# Mutating a minibinder against an HD domain-containing protein

The target was an HD domain-containing protein from an Actinomycetota bacterium.

Target sequence: MLKKVQHLYRRWKAMGEGLGTVVPDDVAMTKGLLSDAEFGLWRAMSSADQVHSLQVLHIFEQLVPDATRDEKSAALLHDVAKAISPMSRMARSVATIGSFRRERWRWYRQHEVMAVEVLQRVGSSQRTIELVRRSAQDVVALRLYEADDSV

Starting binder sequence: SLAELFRAASKAIPEILKDASPSDEEIVRQLRRRLMDILRKNADDSDEEYLDSYVDFVVLVVKIMLERRREAQQ

This is the structural model for those sequences.
Amino acid sequence: MLKKVQHLYRRWKAMGEGLGTVVPDDVAMTKGLLSDAEFGLWRAMSSADQVHSLQVLHIFEQLVPDATRDEKSAALLHDVAKAISPMSRMARSVATIGSFRRERWRWYRQHEVMAVEVLQRVGSSQRTIELVRRSAQDVVALRLYEADDSV
Amino acid sequence: SLAELFRAASKAIPEILKDASPSDEEIVRQLRRRLMDILRKNADDSDEEYLDSYVDFVVLVVKIMLERRREAQQ
């Protein structure tokens, strides 16, 4: 499994995708796979994060050719937490309008918790969400995590 | 970039909150308008199609934060 994943990653890079750009065909495929709201999240990610998500999806599809749409969506959206990492300054601004318990303030600064909340609000399936938060442990989930860890 | 929008939101929120007790809906409406104005002034042609996606993402994060703040006050 690890050698196959490393081989797939090297083939992906050899095709020139390591230049850090997303081509129109990838955008069209992603738009067709994700809901409109999920696509909006993906489109707001940085170019580097978009490329990373496509690399993960490519490897995942080779490992699990019959992956469902919700499982493929998780590959594309698994790093949405990185897109909201700057929110700590914004959370401080929201907190200044009143007293805030330290516990709940820390919650707002946890990128992982915010990413789950964002996915819930855009209507992502429970399957997509559990894969993004890495709470699922079935064989398909483990293949996705292996793909993600290899890139 | 999205990081620039989060920084712009950080500056705008205190200004919006100067009004006495604005509703969460009013905060979101004013924030969306301000962020869209900033993007329209600075957008190049290649990003214009997706400007709404950037603003929608930041606004969604702010909506969640406002809801959690309100719940913490209960």

All structures and binding outcomes here were predicted by computation, and none was measured.

## Round 1: I64->V

With I64->V in the starting binder, the first template, predicted binding went down sharply. I64, in binder helix 3, had rested against target M114, E117, V118 and R121, but the mutant could not be placed reliably on the target. Valine is one carbon smaller and may have left this patch underfilled.

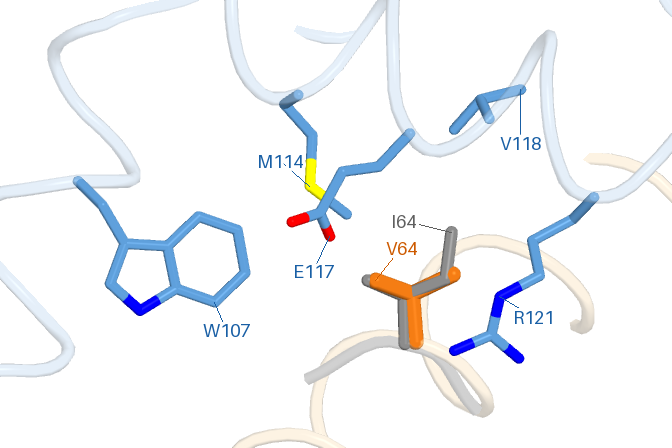
I64->V near target M114, E117, V118 and R121, with the old side chain in gray, the new one in orange and target residues in blue. Each close-up shows one of several predicted models, with close polar atoms joined by dashes; the text follows the consensus of the predictions, so the two can differ.

## Round 2: Y50->I

Swapped into the template, Y50->I severely impaired modelled binding. The helix 3 tyrosine had lain against target F39 and R43, and no dependable binding mode emerged without it. The shorter, beta-branched isoleucine may have lacked the reach or shape for this spot.

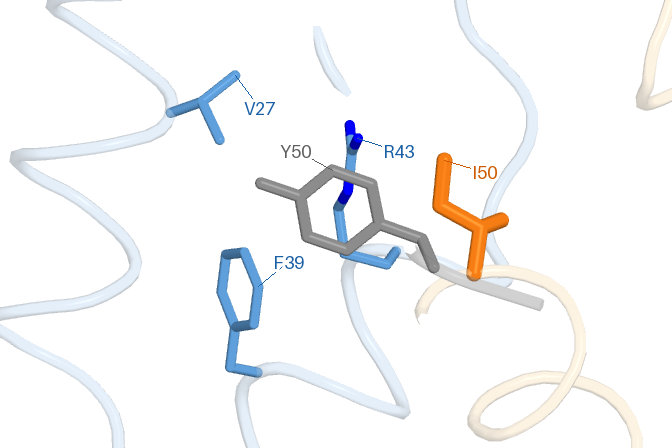
Y50->I beside target V27, F39 and R43.

## Round 3: E67->R

Introduced into the template, E67->R produced a large loss in predicted binding. E67 in helix 3 had formed a salt bridge with target R121, and the mutant's placement was uncertain. Reversing the charge probably turned that attraction into repulsion.

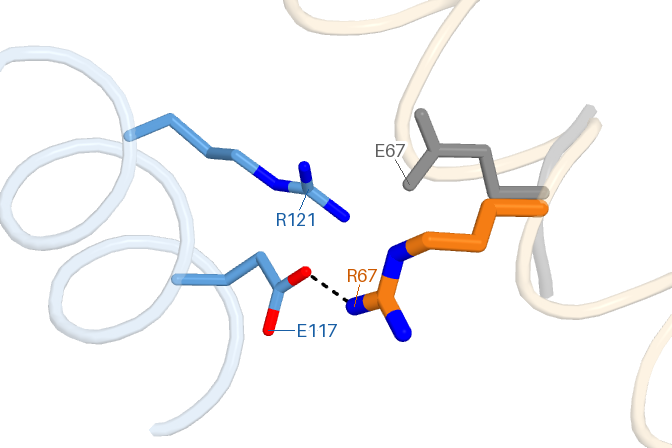
E67->R beside target E117 and R121.

## Round 4: I64->E

When the binder took on I64->E, the computed result was a heavy loss of binding. No credible complex formed. Glutamate would bring a charge to the nonpolar target residues M114 and V118, next to the acidic E117, likely a poor substitute for isoleucine's hydrocarbon.

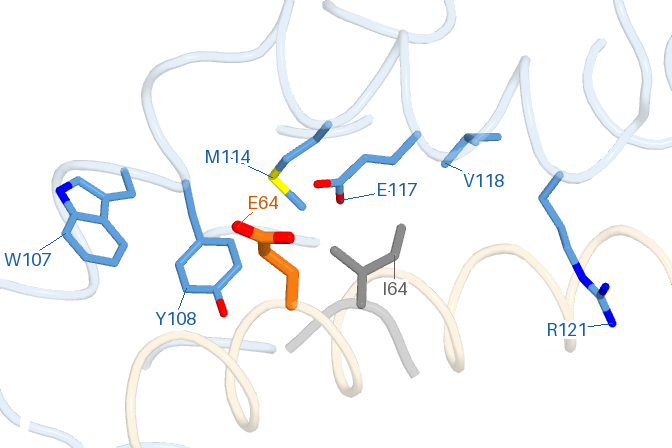
I64->E among target Y108, M114, E117, V118 and R121.

## Round 5: I64->F

I64->F was expected to weaken binding greatly. Phenylalanine kept the position hydrophobic, yet the binder again found no reliable seat. Since smaller, charged and larger replacements all lost, the target patch around M114 and V118 appeared to select for isoleucine's shape as well as its nonpolar character.

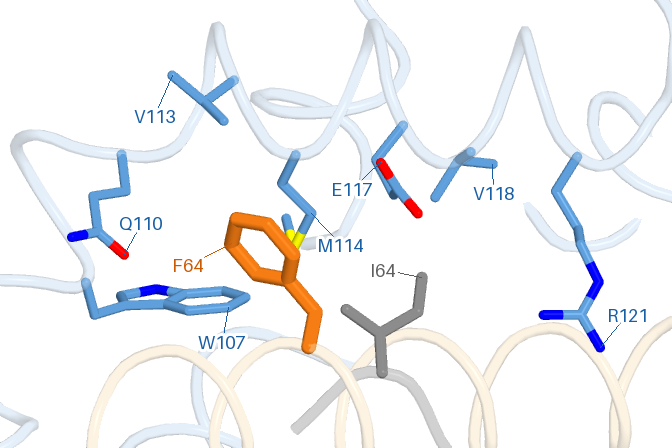
I64->F among target W107, Q110, V113, M114 and V118.

## Round 6: S10->A/R69->Y/Q73->N

For S10->A/R69->Y/Q73->N, the predicted binding call was an improvement on the template. In helix 3, R69 had touched target V94 and F100, whereas Y69 lay against F100, R102 and W105 and hydrogen-bonded to the S99 backbone. Binder N73 grazed target R102, where Q73 had made no lasting contact.

In helix 1, A10 kept serine's contact with target M90 but not its contact with R89 or its backbone hydrogen bond to S93. Binder F57 also lost target A83. Tyrosine plausibly suited its aromatic neighbours, and alanine favors helices, but no single mutation could be credited. All three were carried into the new template.

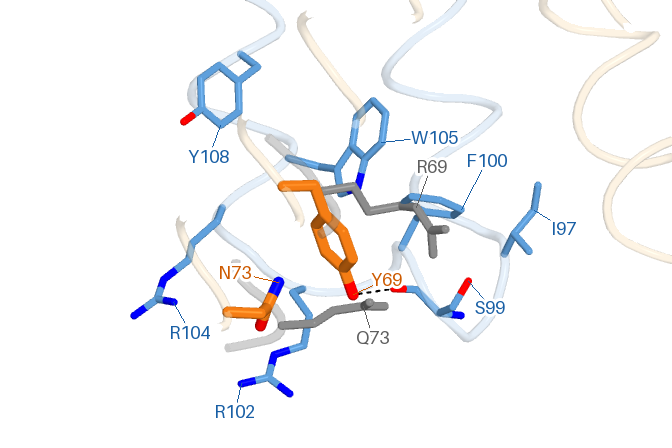
R69->Y/Q73->N near target S99, F100, R102 and W105.

## Round 7: V62->I

With V62->I in this binder, predicted binding fell steeply. V62 in helix 3 had touched target M90, while isoleucine, though larger, held no consistent target contact. Binder R68 also moved away from the like-charged target R121, which evidently did not compensate. The extra carbon may have disturbed a close fit.

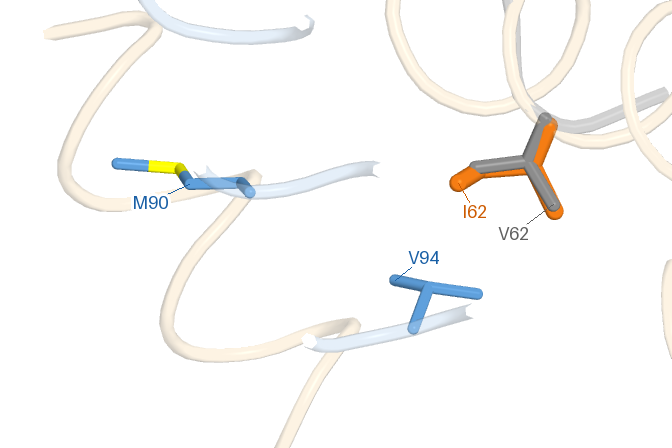
V62->I beside target M90 and V94.

## Round 8: F6->L

Placed in the template, F6->L impaired modelled binding. F6 in helix 1 had spanned target I84, P86, M87 and M90, and leucine no longer reached I84. Binder A3 lost target P86, although binder F57 gained target V118. The broad ring probably covered this hydrophobic surface more fully.

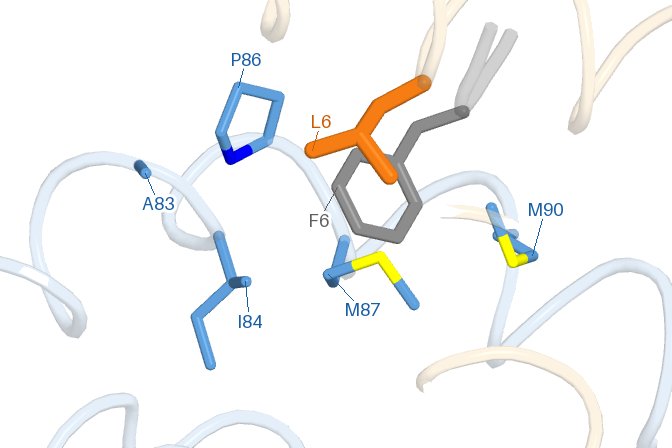
F6->L among target I84, P86, M87 and M90.

## Round 9: F57->I/E67->Q/N73->W

Introducing F57->I/E67->Q/N73->W produced a major loss in computed binding. The complex was too uncertain to assign contacts to these helix 3 residues. F57 had nestled against target L41, A44, V80 and I84, E67 had paired with target R121, and N73 had skimmed target R102. Removing the ring, neutralizing the charge or adding tryptophan's bulk could each have contributed.

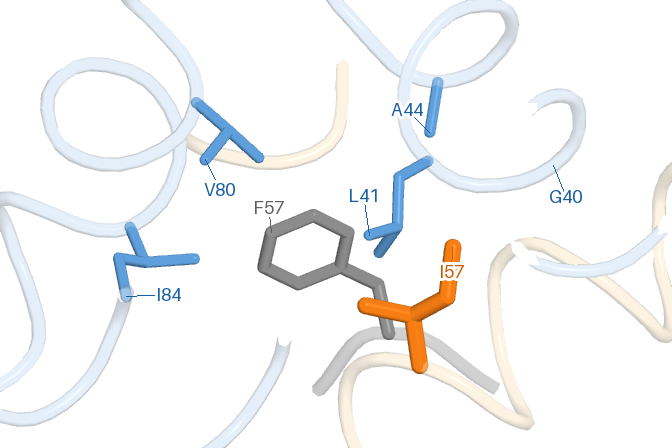
F57->I among target G40, L41, A44, V80 and I84.

## Round 10: Y50->K

Once the binder took on Y50->K, the result was an improvement in predicted binding. Tyrosine had leaned on target R43, which lysine only brushed, while binder Y69 gained target I97. The local contacts did not explain the gain, particularly with two positive side chains now close together. K50 joined the template.

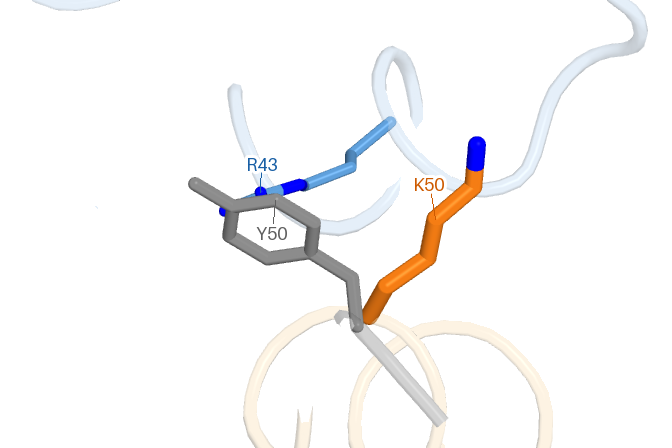
Y50->K beside target R43.

## Round 11: K50->E

K50->E was expected to weaken binding substantially. Like lysine, glutamate made only glancing contact with target R43, forming no salt bridge despite the opposite charge. Binder I13 and P14 lost target S93, and binder Y69 lost target I97, though binder M65 gained target W107. Those distant losses may have mattered, but their link to position 50 was unclear.

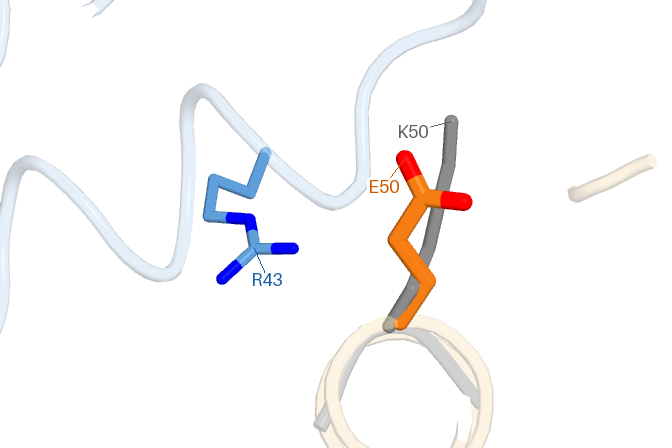
K50->E beside target R43.

## Round 12: F6->L

For F6->L, now alongside K50, the computed call was much weaker binding than the template's. Leucine retained target P86 and M87 but lost I84 and M90. Binder A3 lost target P86, binder V61 traded target M90 for M87, and binder F57 gained target A83 and V118. Losses on two templates suggested that this surface needed phenylalanine's breadth.

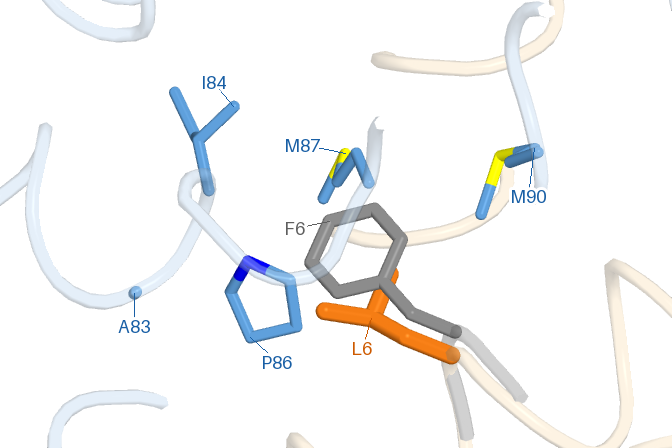
F6->L near target A83, I84, P86, M87 and M90.

## Round 13: Y54->Q

With Y54->Q in the binder, predicted binding went up. The helix 3 tyrosine had simply rested on target A44. Glutamine preserved that contact and added a hydrogen bond to the A44 backbone, so its flexible amide probably reached a polar group that the rigid ring could not. Q54 was carried into the template.

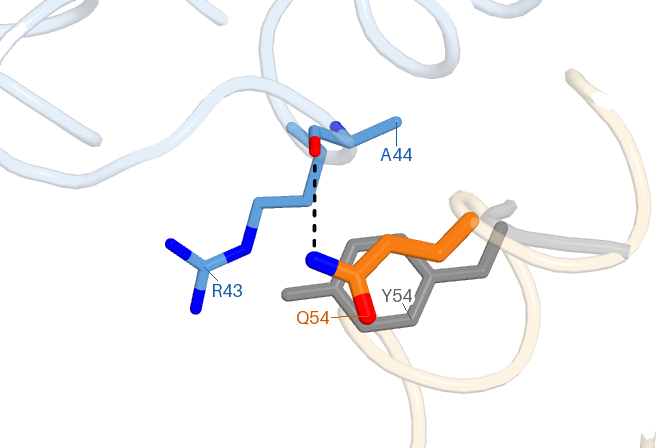
Y54->Q beside target R43 and A44.

## Round 14: M65->I

Swapped into the template, M65->I did not appreciably alter modelled binding. In helix 3, isoleucine kept methionine's contacts with target A91, V94 and M114 but gave up M87 and M90, while binder L66 picked up target V94. A shorter hydrophobic side chain seemed sufficient, but the template kept M65.

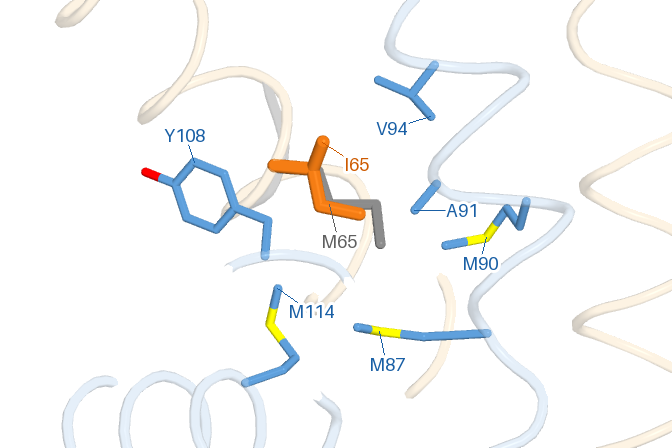
M65->I among target M87, M90, A91, V94 and M114.

## Round 15: S53->Y

Introduced into the template, S53->Y produced essentially no net change in predicted binding. S53 in helix 3 had sat against target G40, R43 and A44, and tyrosine extended this footprint to F39. There was apparently room for a ring but little reward for it, and S53 stayed.

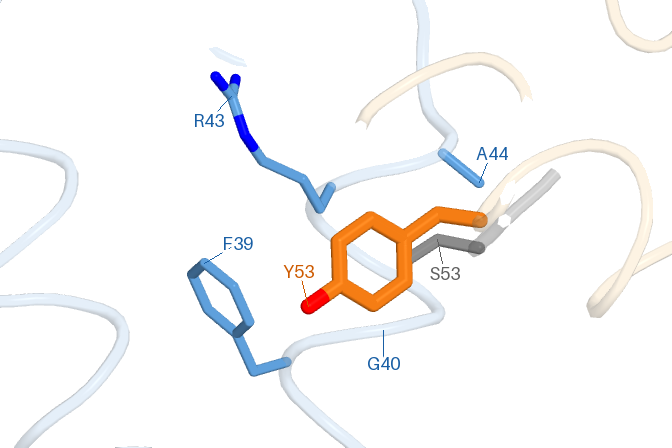
S53->Y beside target F39, G40, R43 and A44.

## Round 16: I13->Q

When the binder took on I13->Q, the predicted result was a severe loss of binding. I13 in helix 1 had pressed against target M90 and S93, whereas glutamine only grazed target W107 in a shifted complex. Binder A3 and F6 lost target P86, and F6 also lost M87. A new salt bridge from binder E49 to target R43 and a contact from binder F57 to target V118 did not offset this. The nonpolar isoleucine likely helped hold helix 1 in place.

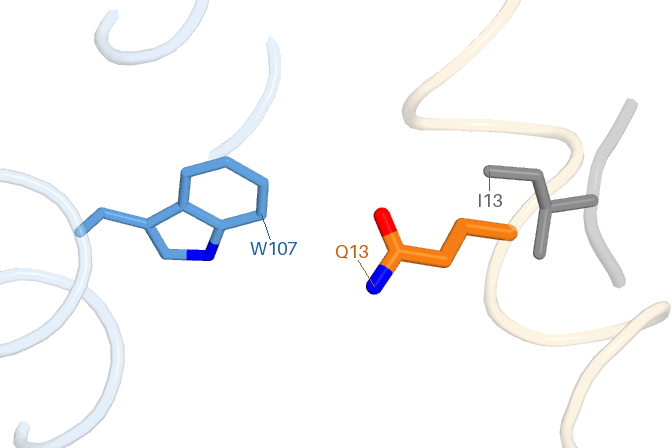
I13->Q near target W107, with the old binder laid onto the new pose.

## Round 17: S53->N

S53->N was expected to leave binding about as it was. Asparagine met target G40, R43 and A44, just as serine had. Binder E49 gained a salt bridge to target R43, and binder F57 reached target A83, without clear benefit. The position again looked tolerant, and the template retained serine.

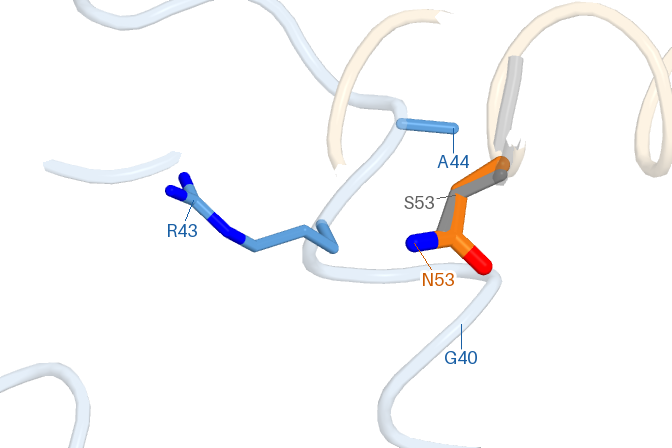
S53->N beside target G40, R43 and A44.

## Round 18: S53->E/L66->M/R68->Q

For S53->E/L66->M/R68->Q, the predicted call was greatly weakened binding relative to the template. These helix 3 mutations left no trustworthy arrangement of the complex. S53 had met target G40, R43 and A44, and L66 had just reached target I97. R68 had lain against target Y108 and formed a salt bridge with E117, despite the nearby positive R121. Losing that bridge was a plausible cause, but the three effects could not be separated.

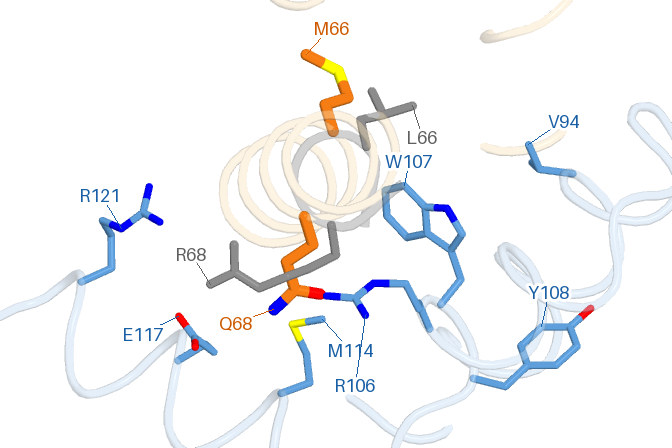
L66->M/R68->Q near target V94, Y108, E117 and R121.

## The final design

The best design was the template from round 13, carrying S10->A/Y50->K/Y54->Q/R69->Y/Q73->N. It was predicted to bind far better than the starting binder, with a confidently modelled interface.

Final binder sequence: SLAELFRAAAKAIPEILKDASPSDEEIVRQLRRRLMDILRKNADDSDEEKLDSQVDFVVLVVKIMLERYREANQ

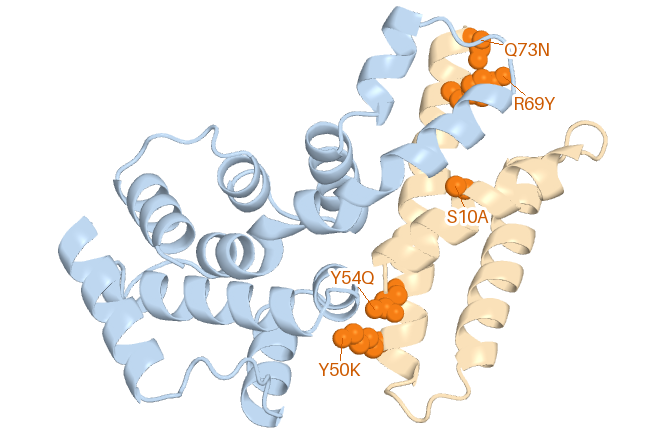
The whole final complex, with the target in pale blue, the binder in pale orange and side chains that differ from the start as orange spheres.

## What the target wants from a binder

The predictions favored a closely fitted hydrophobic face across binder helices 1 and 3. They preferred an aromatic F6 over target I84, P86, M87 and M90, a nonpolar I13 and a small V62 against target M90, and I64 against target M114 and V118. Binder F57 covered target L41, A44 and I84, though it was never mutated alone. Binder position 65 accepted methionine or isoleucine, and position 53 accepted serine, asparagine or tyrosine.

Around that face, the favored design paired an acidic E67 with target R121 and a basic R68 with target E117. In the final model, binder K50, Q54 and Y69 hydrogen-bonded to the target backbone at M45, A44 and G98 respectively, and the Y69 ring lay against target I97 and F100. Binder positions 68 and 69 were tested only in combined mutations.

The predictions argued against shrinking binder F6, making I13 polar, enlarging V62, resizing or charging I64, reversing the charge of E67, and placing isoleucine or glutamate at position 50.